Researcher: The target is the large ribosomal subunit protein bL25 from Pseudomonadota: MLTINATVRKEQGKGASRRLRVANRFPAIVYGGNEEPIAIDLDHNEVINQEHKSEFYADFVNLVIDGKATKVKVKAVQRHEYKPKITHIDFLRA

The starting binder is a nanobody, numbered sequentially rather than by an antibody scheme: QVQLVESGGGVVQPGRSLRLSCAASGFTSDRAIEGWYRQAPGKQRELVAYILTNDPLIRYADSVKGRFTISRDNSKNTMYLQMNSLKPEDTAVYYCARIDLTEDLLRYWGQGTQVTVSS

Where does it sit?

Modeller: Its CDR2 lies against the target's strand residue Y31 and the loop from G32 to P37. CDR3 reaches the target's I29 and H88 and the helix bearing K14, S17 and R21. All structures and binding effects here are computed, not measured.

Researcher: The first step is I to T at position 58, a CDR2 residue with no lasting target contact. Would I regret ordering it?

Modeller: Not really; predicted binding is about the same. Threonine makes no steady contact either, so the starting design remains the current lead.

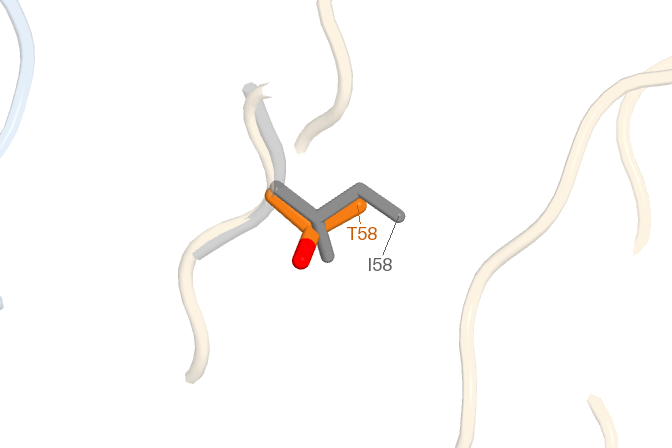
I to T at position 58, with the old side chain gray and the new orange; target residues, otherwise blue, are too distant to appear. Throughout, dashed lines are the polar contacts of just the one model drawn; a bond that most other predictions lack is treated as absent in the text.

Researcher: CDR2's Y50 rests against target Y31, E36 and P37 and hydrogen-bonds to the backbone of G32 and E35. Which way does binding move with Y to L at position 50?

Modeller: Sharply downward, by prediction. Leucine keeps only the P37 contact, and binder L47 loses target E36. It is probably too short to fill the space, and its side chain cannot hydrogen-bond. Y50 stays.

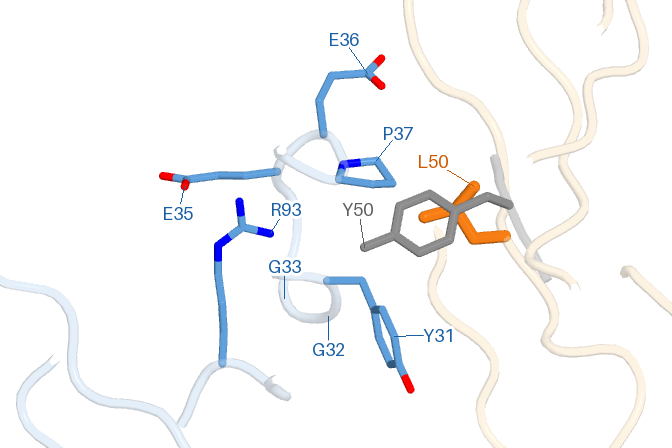
Y to L at position 50, beside target Y31, G32, E35, E36 and P37.

Researcher: R31 in CDR1 forms a salt bridge with target D90. Is R to N at position 31 worth synthesizing?

Modeller: Probably not; modelled binding looks unchanged. Asparagine gives up the bridge and only grazes target Q78, suggesting that the bridge adds little. We keep R31.

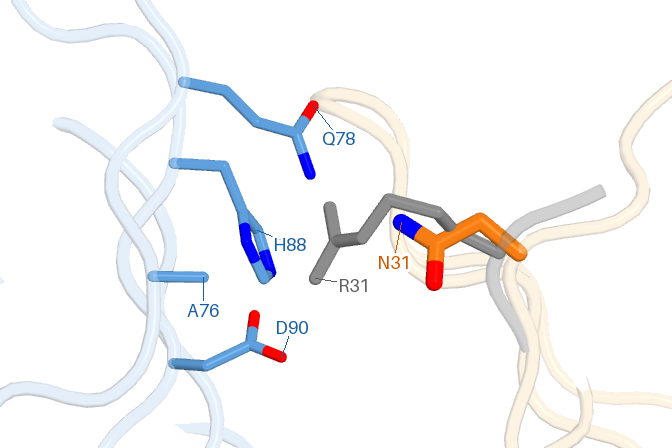
R to N at position 31, near target Q78 and D90.

Researcher: Does Y to F at position 50 improve affinity, given tyrosine's packing and backbone bonds at the target loop?

Modeller: No, predicted affinity is poorer, so Y50 stays. Phenylalanine merely brushes target Y31, G32, G33 and E35. Only the hydroxyl is missing, so its hydrogen bonds probably help seat the ring.

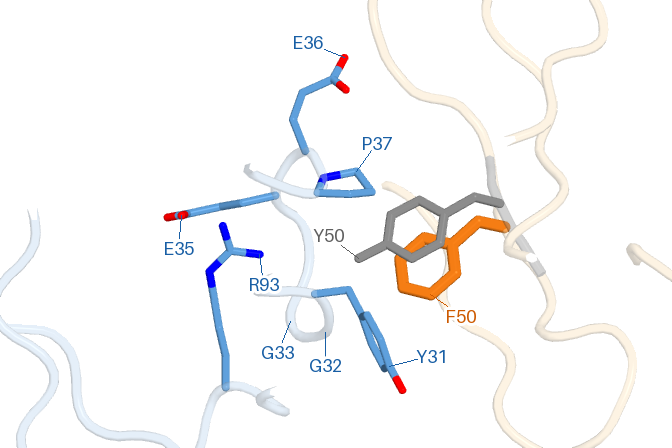
Y to F at position 50, with target Y31, G32, G33 and E35.

Researcher: CDR3's E103 pairs with target R21, and its backbone hydrogen-bonds to S17. Would I regret E to Y at position 103?

Modeller: Not really; computed binding holds level. Tyrosine lies against target R21, P27 and T87, perhaps trading polar contacts for packing of similar value. The current lead keeps E103.

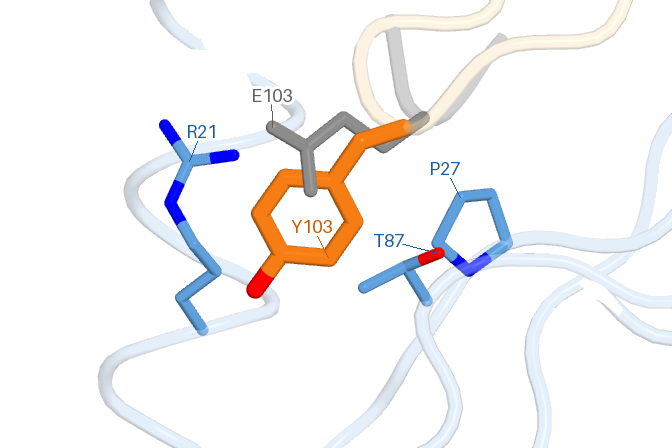
E to Y at position 103, beside target R21, P27 and T87.

Researcher: This step combines R to S at position 31, D to L at 104, L to R at 106 and R to Q at 107. On the target, the old residues respectively bridge to D90, contact K14 and S17, touch G13 and graze P37. Which way does binding go?

Modeller: Neither way, in the prediction, so none is kept. Binder S31 has no steady contact, L104 touches target K14 and bonds through its backbone to R9, R106 touches target G13, and Q107's backbone bonds to target Q12. Gains and losses may cancel, but this step cannot separate them.

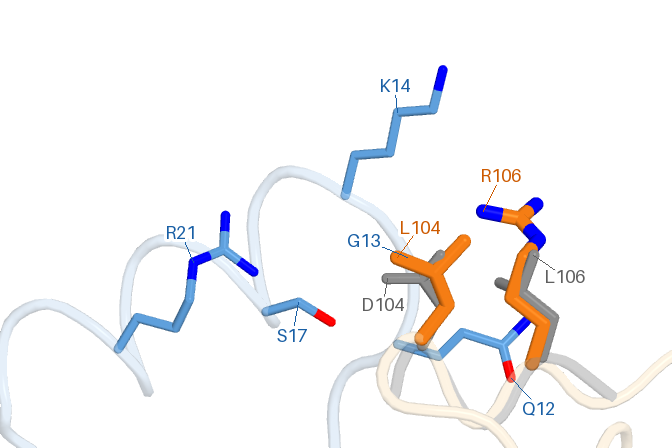
D to L at position 104 and L to R at 106, with target Q12, G13, K14, S17 and R21.

Researcher: D55 in CDR2 makes a salt bridge to target K75. Is D to E at position 55 worth making?

Modeller: Probably not; expected binding is much the same. Glutamate keeps the bridge, which apparently tolerates either side-chain length. D55 remains.

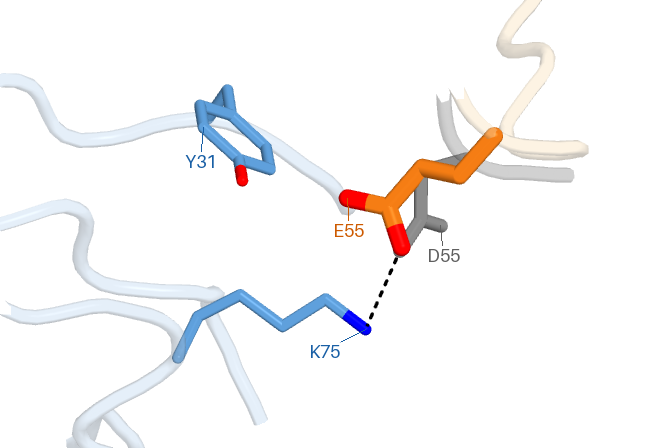
D to E at position 55, near target Y31 and K75.

Researcher: Y to E at position 50 replaces the ring lying against target Y31, E36 and P37. Does that beat the current lead's affinity?

Modeller: No, modelled affinity is poorer, and Y50 stays. Glutamate hydrogen-bonds to the target's G32 backbone but loses the packing. A polar tip without the ring seems insufficient.

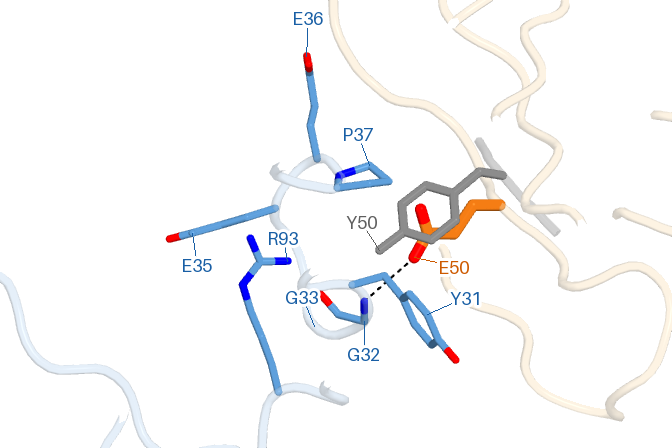
Y to E at position 50, beside target Y31, G32, E36 and P37.

Researcher: CDR2's R59 touches target G32 and G33 and hydrogen-bonds to the G33 backbone. Would I regret ordering R to Q at position 59?

Modeller: No, it improves predicted binding and becomes the current lead. Glutamine sits against target G32 and N34 and bonds to the backbones of G33 and N34, while the binder's Y60 backbone gains a bond to N34. The shorter amide probably lets the target loop settle closer.

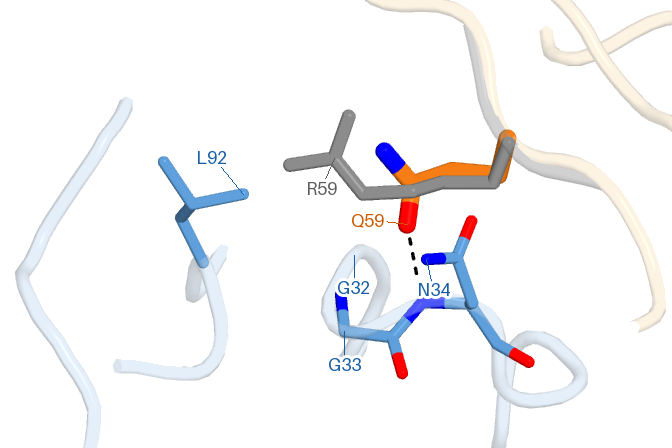
R to Q at position 59, with target G32, G33 and N34.

Researcher: I99 in CDR3 leans on target P37. What direction does binding take with I to L at position 99?

Modeller: No real shift is predicted. Leucine meets target I29 instead, plausibly exchanging one hydrophobic contact for another. We keep I99.

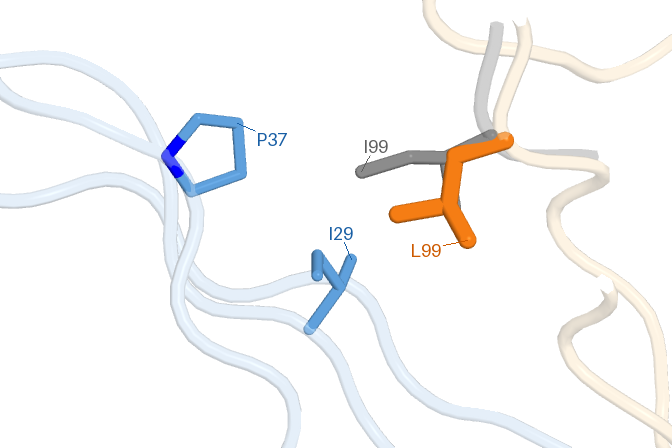
I to L at position 99, near target I29 and P37.

Researcher: CDR3's L105 nestles against target P27, I29 and H88. Is L to E at position 105 worth synthesizing?

Modeller: Yes, likely; computed binding improves, and E105 joins the current lead. Glutamate forms a salt bridge with target R9 and hydrogen-bonds to H88 while still resting against it. Neighbouring binder D104 gains a bridge to target R21. Although this patch accommodates leucine, its polar groups seem better satisfied by a carboxylate.

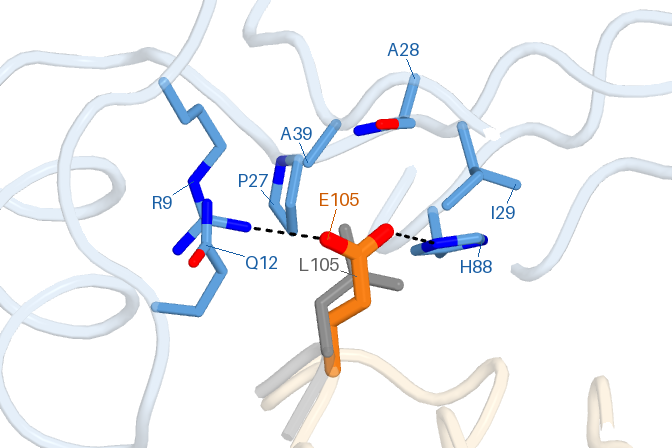
L to E at position 105, among target R9, P27, I29 and H88.

Researcher: Next come L to F at position 57, I to T at 58, T to N at 102 and L to D at 106, together. Binder L57 touches target Y31, I58 has no steady partner, T102 grazes target H88, and L106 touches target G13 and K14. Is affinity better than the current lead's?

Modeller: Yes, predicted affinity is better, and all four carry forward. F57 covers target Y31, G32 and L92. D106 still touches target G13 and adds a salt bridge to K14 and a hydrogen bond to its backbone. T58 stays clear, N102 only skims target P27 and H88, and binder E105 gains bonds to target Q12 and G13. The broader ring and complementary charge are plausible causes, but neither is tested alone.

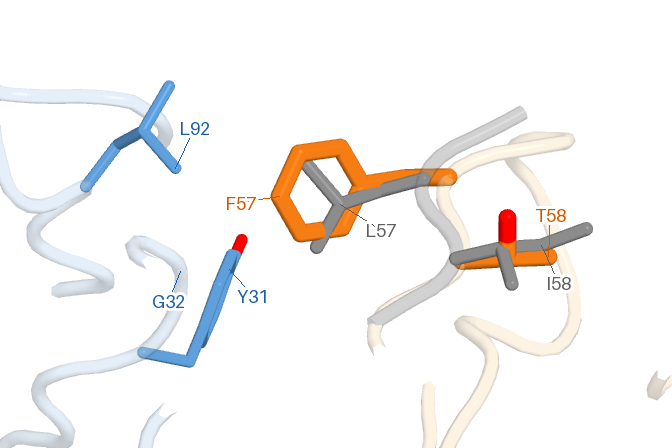
L to F at position 57 and I to T at 58, with target Y31, G32 and L92.

Researcher: Binder E105 now bridges to target R9 and bonds to Q12, G13 and H88. Would I regret E to M at position 105?

Modeller: Probably; modelled binding gets worse. Methionine contacts target R9, P27, I29, A39 and H88, but that broad packing apparently cannot replace the charge pairing and hydrogen bonds. E105 stays.

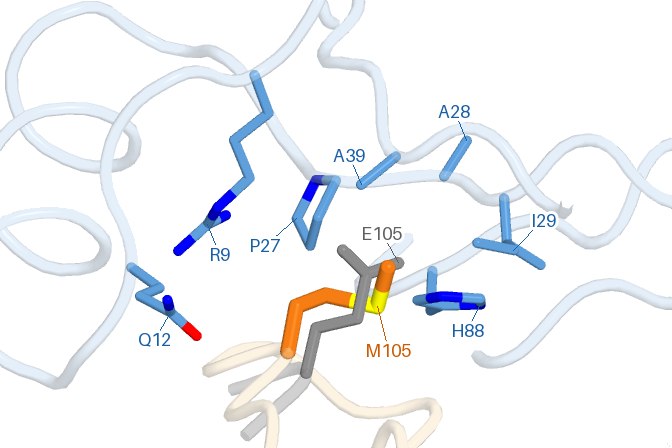
E to M at position 105, among target R9, P27, I29, A39 and H88.

Researcher: Binder N102 only skims target P27 and H88. Which way does the reversal, N to T at position 102, move binding?

Modeller: Neither way appreciably, by prediction. Threonine just brushes H88, which suggests that this position contributes little to the combined step's gain. The current lead retains N102.

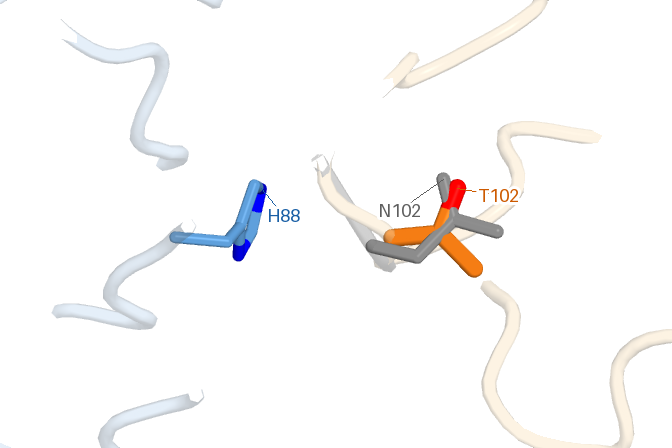
N to T at position 102, near target H88.

Researcher: E to L at position 105 restores the original residue in place of the glutamate engaging target R9, Q12 and H88. Is it worth making?

Modeller: No, it is expected to bind worse, so E105 remains. Leucine lies against target R9, P27, A39 and H88 without polar bonds. As with methionine, hydrophobic contact seems a poorer match here than an acid.

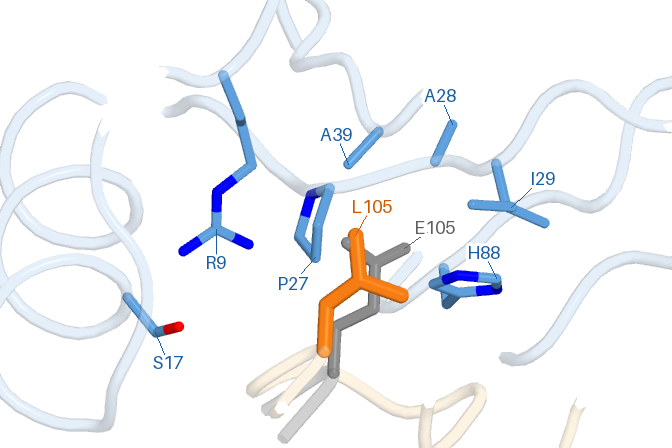
E to L at position 105, among target R9, P27, A39 and H88.

Researcher: Binder Y50 now touches target Y31, E35 and P37, still bonding to the G32 and E35 backbones. Does Y to R at position 50 give better affinity?

Modeller: No, computed affinity is far poorer, and Y50 stays. Arginine bridges to target E36 and touches P37, but the backbone bonds disappear, and binder I33 and L47 lose packing too. Matching a nearby charge apparently cannot substitute for tyrosine's fit.

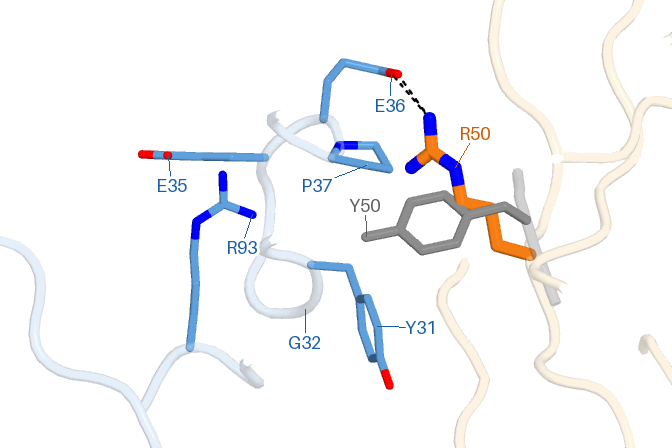
Y to R at position 50, beside target Y31, G32, E35, E36 and P37.

Researcher: Binder R31 now rests on target Q78 besides bridging to D90. Would I regret R to M at position 31?

Modeller: Not really; predicted binding is about equal. Methionine only grazes Q78, again suggesting that the bridge is dispensable. The mutation is not kept.

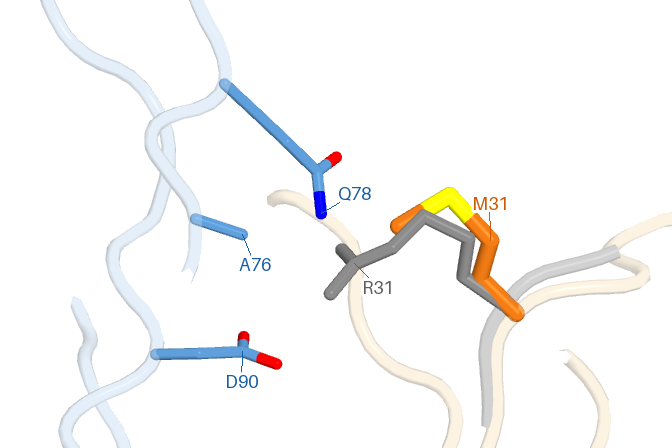
R to M at position 31, near target A76, Q78 and D90.

Researcher: Which design comes out best overall?

Modeller: The current lead: QVQLVESGGGVVQPGRSLRLSCAASGFTSDRAIEGWYRQAPGKQRELVAYILTNDPFTQYADSVKGRFTISRDNSKNTMYLQMNSLKPEDTAVYYCARIDLNEDEDRYWGQGTQVTVSS

It carries L to F at position 57, I to T at 58, R to Q at 59, T to N at 102, L to E at 105 and L to D at 106. It is predicted to bind far better than the start, with a confidently modelled interface.

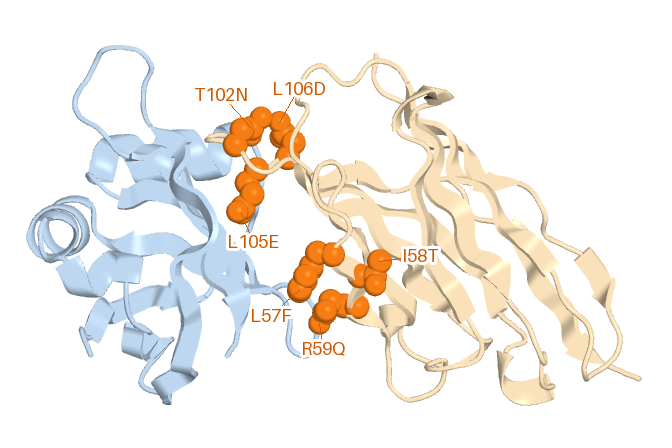
The final complex, with the target pale blue, the binder pale orange and side chains that differ from the start as orange spheres.

Researcher: So what does this target want from a binder?

Modeller: In CDR2, the predictions favor side chains that fit the target's Y31 to P37 stretch and hydrogen-bond to its backbone. That means tyrosine at binder position 50, supplying both ring and hydroxyl, and glutamine over arginine at 59. In CDR3, they favor glutamate at 105, facing target R9, Q12 and H88. Phenylalanine at 57 against target Y31 and L92, and aspartate at 106 beside target K14, also look suitable, though their support comes only from a combined step.

Binder positions 31, 55, 58, 99, 102 and 103 tolerate the alternatives tried, so not every salt bridge seems to matter. The predictions argue against replacing Y50, especially with leucine or arginine, and against trading the acid at 105 for a hydrophobic side chain.